The target is a site-specific RNA endonuclease.

Target sequence: METINVHVRRSKLRRFFETEMRKTNAQIKEKCLNDGYGEYIFIRFSPHMIDRLTDRHIDEHKTMELFNKIETRLPEIFDFLKMEDRPNRLEITDGNMWIGMTVDLIEEGKPYHGLCCRMIIENPKRLAGKMSAVVLKVDQ

Starting binder sequence: QSFDDPEKAFKVYAKLFKDENPGISDEEAVQRAKDFAKERGLDIEDAIVFFEWIYYSKYGVEPFDQ

A model of the two together, with the target as the first chain:
């Protein structure tokens, strides 16, 4: 595969996640507000995430399926966000896909918590580790 | 930035283990990073992706953008 093909794939992946994450974020916001939290979660992704999907040939559809399951764990995510001495890292997994997110710095007056995805691993044999991350398992 | 040289990558990420225990040698720090990954079912490539995220979270910079 030529370098140009990698750039085309990377651009397609970026546009895919920009489009799909907008839909996912709208769904998460609606559920947060309907469930009475009074605030919501907003998911971002870094350019580094796109590089890793490109380099590792990770399936973008499976990745978005996992992001779309975040709304099934809102109580646990809000518990995590409000922990005293909270770790800065949150992982979500379905047992095969693993996404790692870093909590954005608190911006006063904003009605949302930002989570930036920086890690993606596809590995059905991985076990959660000790490195001060909260890990939430969702159903497949 | 892909990791084409796993040995070089693990030397960079050994810093995570050296900072937690400054008295160990660089070689021991590398071995601890490898052992950590093995205990958690992470192959070499997955371990590099995982440690890259931890490194950024801890030091605020990407290890290979400097």
């Amino acid at each position: 595969m030529e370098t140009i093909n990698v750039h085309v794939r990377r651009s397609k992946l970026r546009r895919f996640f920009e489009t799909e994450m907008r839909k996912t974020n709208a769904q998460i916001k609606e559920k947060c507000l309907n469930d009475g939290y009074g605030e919501y979660i907003f998911i971002r992704f870094s350019p580094h995430m796109i590089d890793r999907l490109t380099d590792r040939h990770i399936d973008e559809h499976k990745t978005m399926e996992l992001f779309n399951k975040i709304e099934t764990r809102l109580p646990e995510i809000f518990d995590f966000l409000k922990m005293e001495d909270r770790p800065n890292r949150l992982e979500i997994t379905d047992g095969n896909m693993w996404i790692g997110m870093t909590v954005d710095l608190i911006e006063e007056g904003k009605p949302y918590h930002g989570l930036c995805c920086r890690m993606i691993i596809e590995n059905p044999k991985r076990l959660a580790g000790k490195m001060s991350a909260v890990v939430l398992k969702v159903d497949q | 930035q892909s990791f084409d040289d796993p040995e070089k990558a693990f030397k960079v990420y050994a810093k995570l283990f050296k900072d937690e225990n400054p008295g160990i040698s660089d070689e021991e720090a590398v071995q601890r990073a490898k052992d950590f990954a093995k205990e958690r079912g992470l192959d070499i490539e997955d371990a590099i992706v995982f440690f890259e995220w931890i490194y950024y979270s801890k030091y605020g910079v990407e290890p290979f953008d400097q």

All structures and outcomes described here come from computational prediction, not from measurement.

## Candidate 1: F36→Y

The binder's F36, in helix 2, rests against the target's M131. With tyrosine here, the candidate comes out far ahead in the prediction and becomes the baseline. The ring keeps its contact, and Y36 adds a hydrogen bond to the M131 backbone. The hydroxyl probably helps by anchoring a ring that already fits.

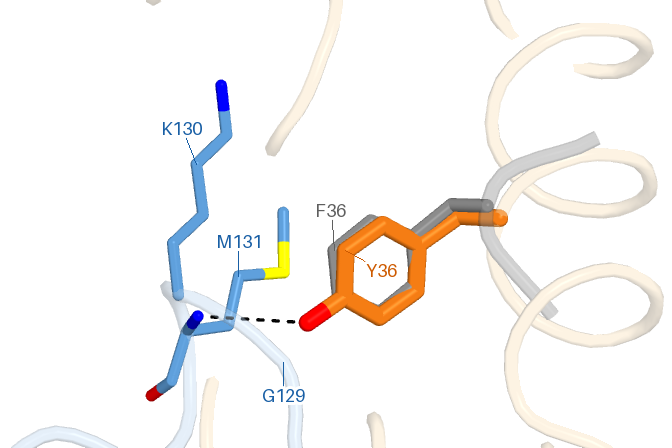
F36→Y, with the old side chain in gray, the new one in orange, and target residues G129, K130 and M131 in blue. Here and below, any dashes link polar atoms that lie close in one sampled model; a bond that most other predictions lack is treated as absent in the text.

## Candidate 2: F3→L/W53→Y

The binder's F3 has no steady target contact, while W53 in helix 3 lies across target strand residues including R89, E91, R118 and M119, and hydrogen-bonds to the M101 backbone. The pair comes out ahead and is carried forward. Y53 keeps that bond and most of the packing, adding target T102, and L3 reaches target R56. A smaller polar ring may sit more comfortably here, though either substitution could be responsible.

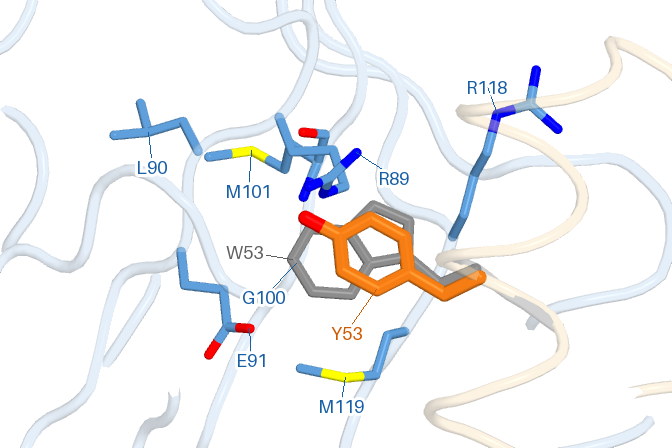
W53→Y among target residues R89, E91, M101, R118 and M119.

## Candidate 3: R40→N/F50→E

The binder's R40 pairs backbone to backbone with target L127, and F50 lies against target M119, R126 and M131. In the prediction, this candidate falls far behind the baseline. N40 touches target K130 instead, E50 trades the ring's packing for a salt bridge to R126, and binder Y36 loses its hydrogen bonds to the target. A carboxylate is probably a poor partner for the methionines, but the substitutions are not separated.

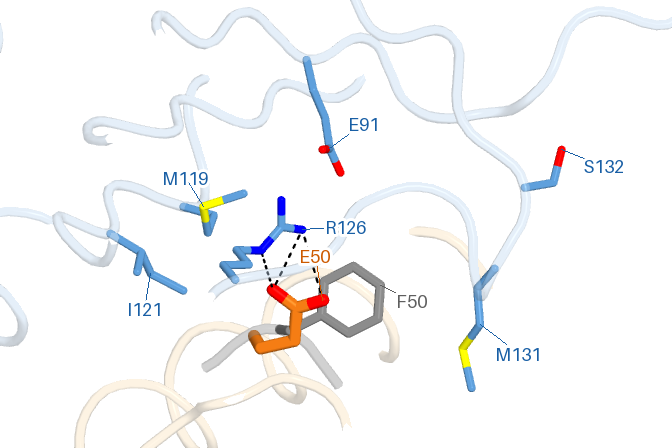
F50→E near target M119, I121, R126 and M131.

## Candidate 4: I54→M

In helix 3, the binder's I54 contacts target R89 and M131. Methionine comes out far behind. It only grazes target R89 and S132, and binder Y36 again loses its bonds to the target backbone. A longer, flexible chain may fit this spot less well than a compact, branched one.

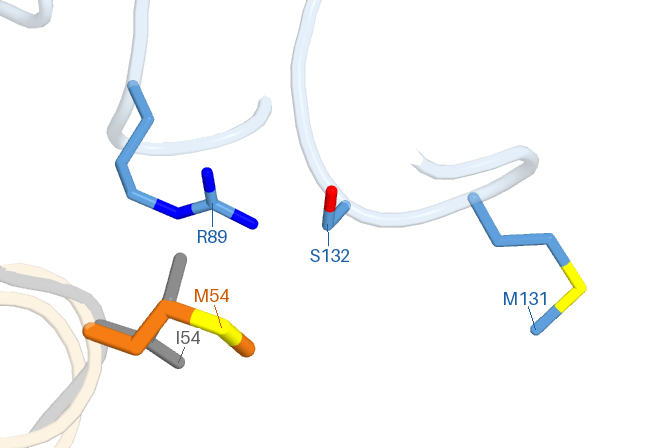
I54→M beside target R89, M131 and S132.

## Candidate 5: Y13→F/I54→V

The binder's Y13, in helix 1, makes no lasting contact with the target, whereas I54 meets target R89 and M131. The prediction puts this pair ahead, making it the new baseline. F13 stays off the interface, V54 keeps R89 but leaves M131, and binder Y36 gains contact with target G129. Valine may let the neighbouring surfaces settle together, or F13 may act through the binder's fold.

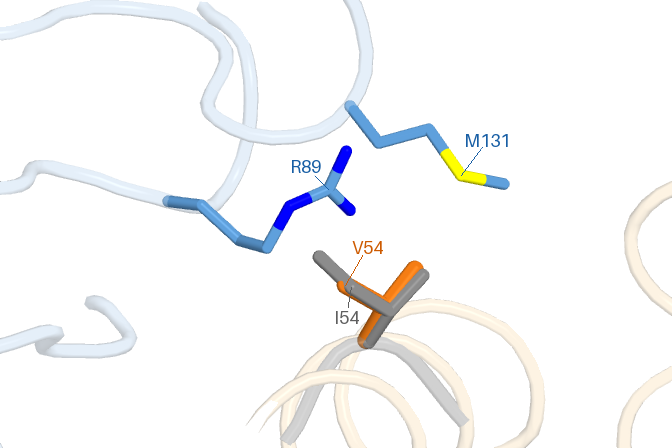
I54→V with target R89 and M131.

## Candidate 6: L42→Q/F51→V

The binder's loop residue L42 leans on target R126, and F51 just brushes target M131. Together the substitutions come out far behind, and the binder can no longer be placed reliably on the target. Both reduce hydrophobic surface, which might loosen the interface or the binder's own core.

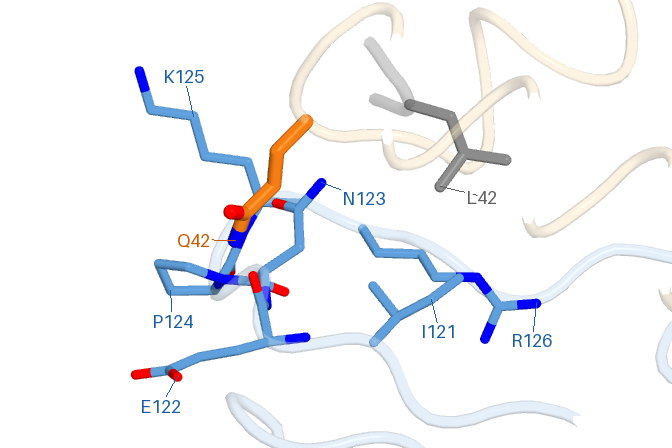
L42→Q overlaid on the baseline pose, beside target residues I121 through R126.

## Candidate 7: Y36→K/E39→R

The binder's Y36 touches target G129 and M131 and hydrogen-bonds to the backbone of K130 and M131, while E39 skims target L127. This candidate lands far behind in the prediction, with no dependable binding arrangement. It removes the ring and adds positive charge near a basic stretch of the target, and either could be costly.

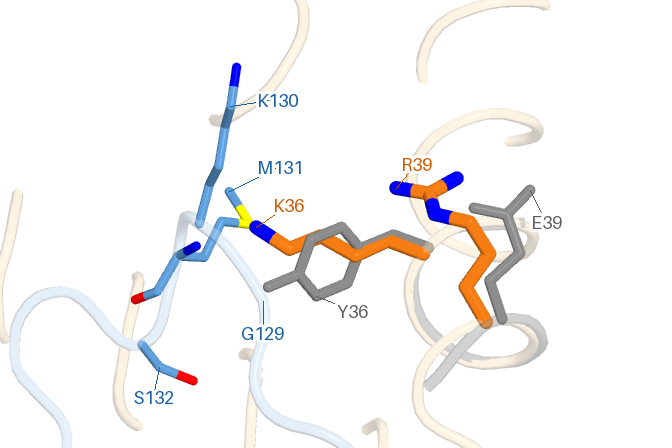
Y36→K/E39→R superimposed on the baseline pose, with target G129 through S132.

## Candidate 8: F17→Y/Y53→D

From helix 1, the binder's F17 contacts target M131, while Y53 covers the target's strands and bonds to its M101 backbone. The result is far behind the baseline, and the binder's position is uncertain. Aspartate is probably too short and too charged to replace the ring, although the new hydroxyl at position 17 may also contribute.

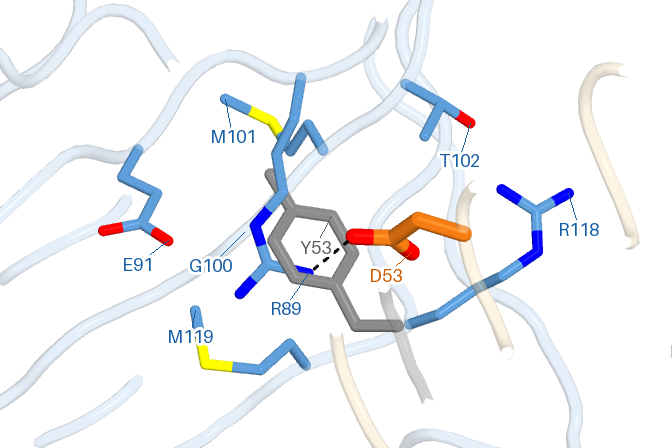
Y53→D among target R89, E91, M101, R118 and M119.

## Candidate 9: Q66→H

Q66, at the binder's C-terminus, rests on target H48. Histidine comes out about level in the prediction and is not kept. It makes only glancing contact with target H48 and R52, suggesting that this end of the chain contributes little.

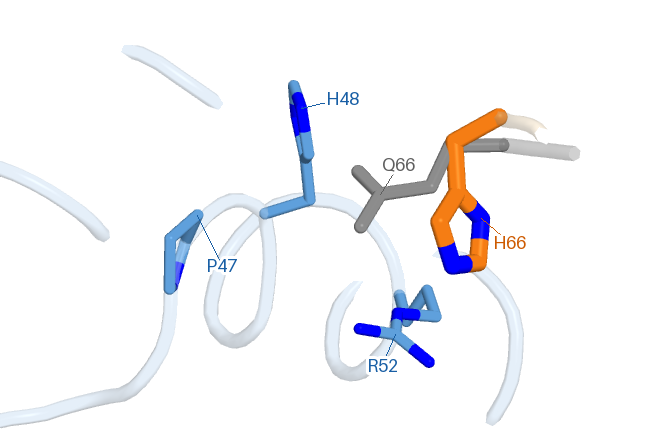
Q66→H near target P47, H48 and R52.

## Candidate 10: R40→G

Besides its backbone bond to target L127, the binder's R40 lies along L127 and G129. Removing the side chain leaves the candidate roughly even with the baseline, which stays as it is. G40 loses the packing but retains the hydrogen bond, so the main chain seems to do the useful work here.

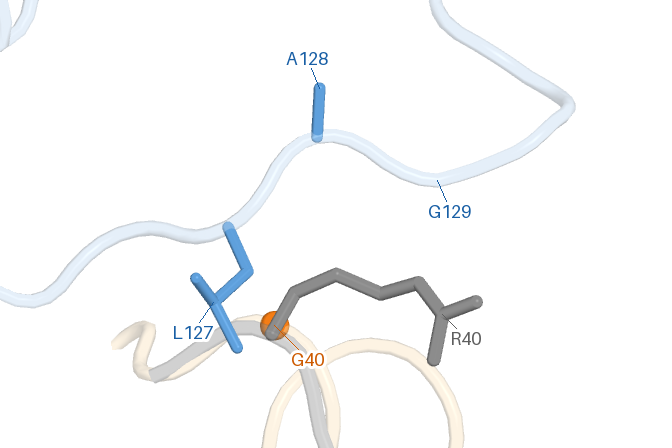
R40→G alongside target L127, A128 and G129.

## Candidate 11: F17→W

The binder's F17 sits against target M131. With tryptophan in its place, the design drops far behind. No reliable complex is predicted, so contacts cannot explain the loss, but the larger ring may crowd M131 or the binder's own helices.

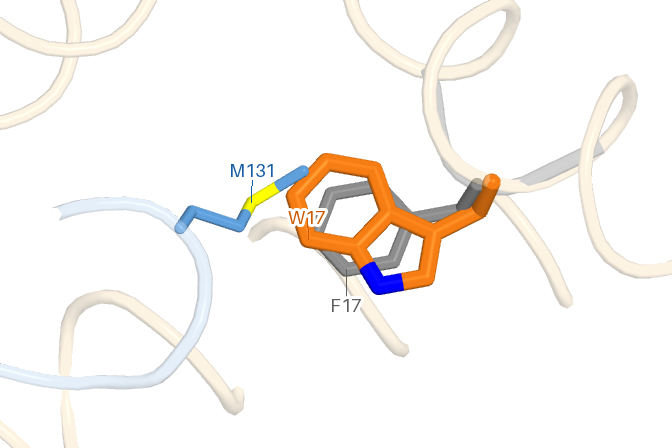
F17→W laid onto the baseline pose, next to target M131.

## Candidate 12: R40→N/L42→E

The binder's R40 and L42 both meet a target loop, the former at L127 and G129 and the latter at R126. This pair comes out neither ahead nor behind and is not carried forward. N40 preserves the backbone bond, and E42 stays against R126 and forms a salt bridge with it, while binder F50 loses that contact. The gains and losses may cancel. Tolerance of N40 here points to F50→E as the likelier problem in candidate 3.

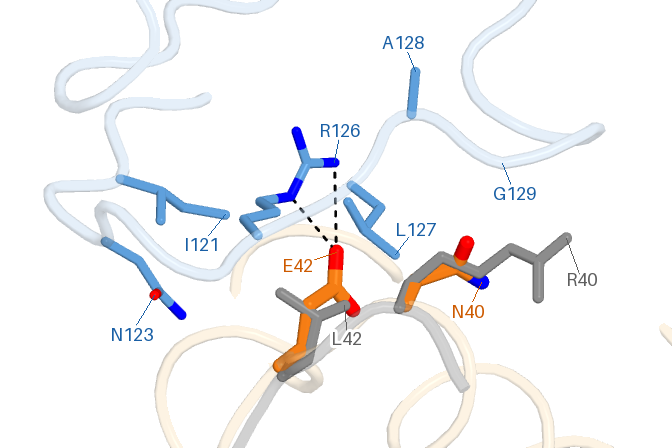
R40→N/L42→E with target N123, R126, L127 and G129.

## Candidate 13: Y36→M/E62→Y

The binder's Y36 engages target G129 through M131, and its E62 forms a salt bridge with target R118. Replacing both puts the candidate far behind in the prediction, without a well-defined placement. Methionine lacks the hydroxyl and tyrosine lacks the charge, so losing either polar interaction could account for it.

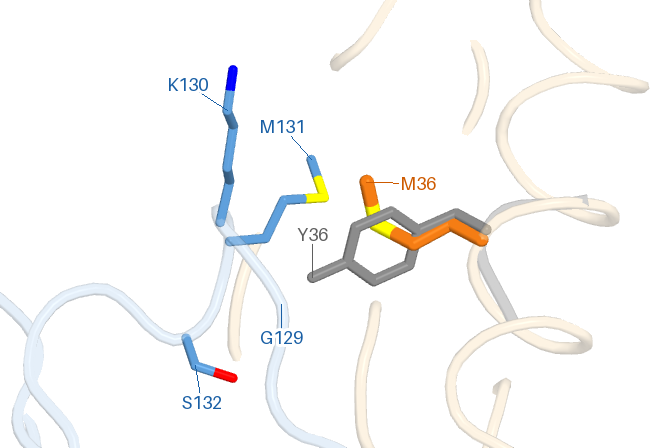
Y36→M overlaid on the baseline pose, near target G129 through S132.

## Candidate 14: V49→I/F50→Y

In helix 3, the binder's V49 touches target R56, M119 and I121, and F50 touches target M119, R126, M131 and S132. The candidate comes out far behind. I49 keeps the same partners, but Y50 retains only M119, and binder Y53 loses its bond to target M101. The site at position 50 may have no room for a hydroxyl, though extra bulk at 49 could also displace the helix.

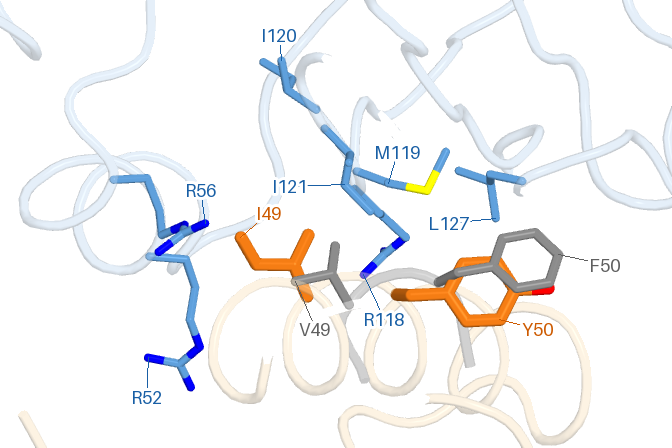
V49→I/F50→Y among target R52, R56, M119 and I121.

## Candidate 15: V54→K

The binder's V54 lies against target R89. Lysine finishes far behind the baseline, and no trustworthy arrangement of the complex emerges. A long, positive side chain beside an arginine plausibly brings both crowding and repulsion.

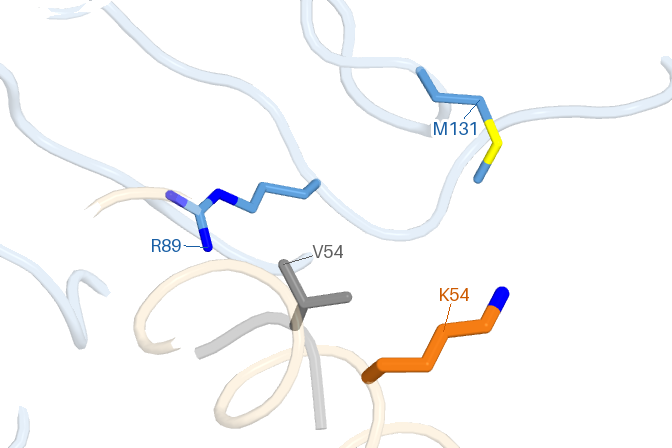
V54→K beside target R89 and M131.

## Candidate 16: D46→Y/Y53→R

The binder's D46 forms a salt bridge with target R56, touches I121 and hydrogen-bonds to N123, while Y53 contacts target R89, R118 and their strand neighbours. The prediction places this pair far behind and leaves the binding mode unresolved. Removing an acid near one arginine and adding a positive charge near others both look unfavorable, but their shares are unknown.

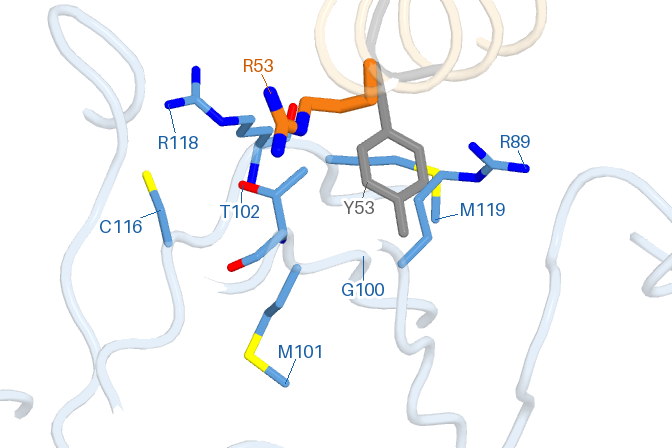
Y53→R superimposed on the baseline pose, with target R89, M101, R118 and M119.

## Candidate 17: Y36→G/L42→K

The binder's Y36 holds the target segment around M131, and L42 rests on target R126. This candidate also comes out far behind. Neither new residue keeps a steady contact, the binder shifts, and the backbone bonds from its R40 and G41 to target L127 and N123 disappear. Those bonds probably depend on nearby side chains holding the chain in position.

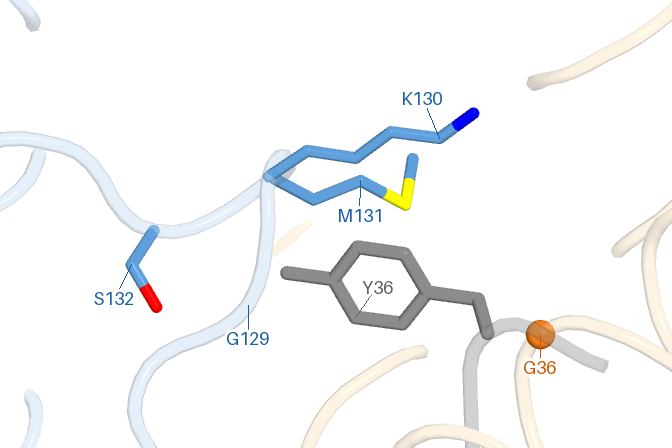
Y36→G with target G129, K130, M131 and S132.

## Candidate 18: V54→I/S57→N

The binder's V54 and S57 both contact target R89, with S57 also hydrogen-bonding to it. The pair trails far behind in the prediction, and the binder has no clear placement. Isoleucine was accommodated in earlier baselines, which casts suspicion on the larger asparagine, though S57→N is not tested alone.

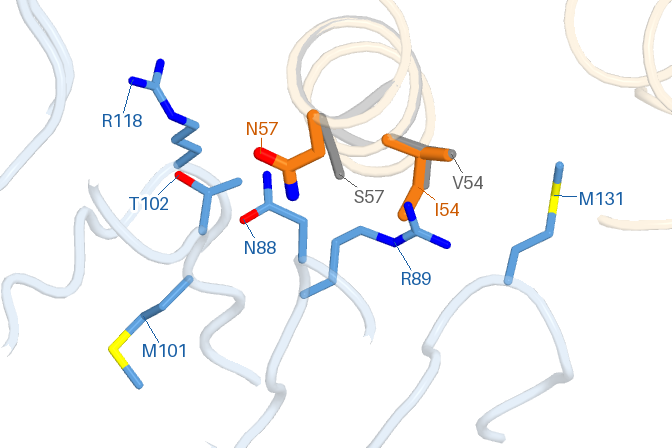
V54→I/S57→N laid onto the baseline pose, near target N88, R89, T102 and M131.

## Candidate 19: F50→I/Y53→R

The binder's F50 spans target M119, R126, M131 and S132, and Y53 covers the adjoining target strands. Without these rings the candidate comes out far behind, and its position on the target is unreliable. Lost aromatic packing and an arginine facing target arginines are both plausible causes.

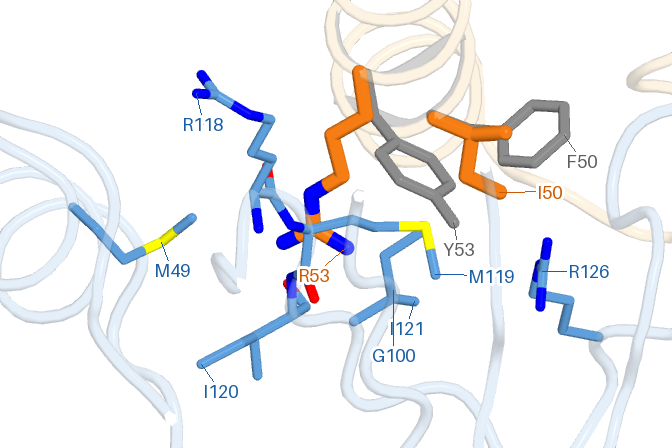
F50→I/Y53→R overlaid on the baseline pose, with target G100, R118, M119 and R126.

## The best design

Candidate 5 is the best overall, with a confidently predicted interface. It carries F3→L/Y13→F/F36→Y/W53→Y/I54→V and comes out far ahead of the starting binder.

Final binder sequence: QSLDDPEKAFKVFAKLFKDENPGISDEEAVQRAKDYAKERGLDIEDAIVFFEYVYYSKYGVEPFDQ

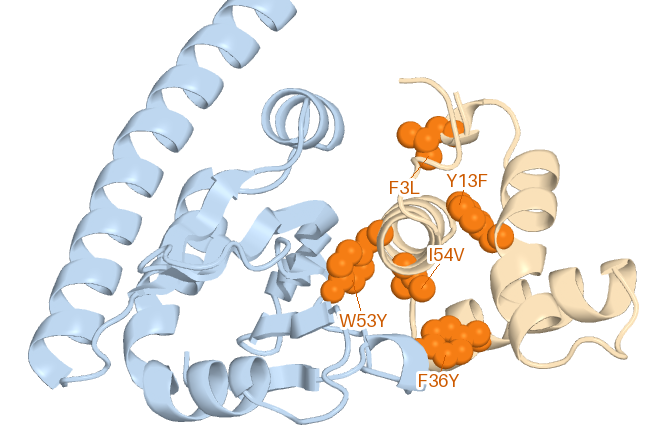
The final complex, with the target in pale blue, the binder in pale orange, and side chains that differ from the start as orange spheres.

## What this target wants

The predictions favor a closely fitted set of aromatic side chains on the binder. Tyrosine at 36 has the clearest support, combining packing against target M131 with hydrogen bonds to the target backbone. Position 53 suits a ring that can also bond to the backbone of target M101, with tyrosine in the best design and tryptophan also accommodated. Phenylalanine is preferred over tryptophan at 17, and every candidate that replaces F50 falls far behind, although each carries another substitution. Beside target R89, position 54 favors a compact, branched residue such as valine over methionine or lysine.

Around these, the best model places binder V49 against target M119 and I121, and pairs binder D46, S57 and E62 with target R56, R89 and R118, respectively. None of these binder residues is tested alone, but keeping them is the cautious choice. Position 40 appears to need its backbone hydrogen bond more than its side chain, 66 accepts histidine, and 42 accepts glutamate alongside N40. The predictions argue against losing the interface rings, adding bulk at closely packed positions, and bringing new positive charge to this arginine-rich surface.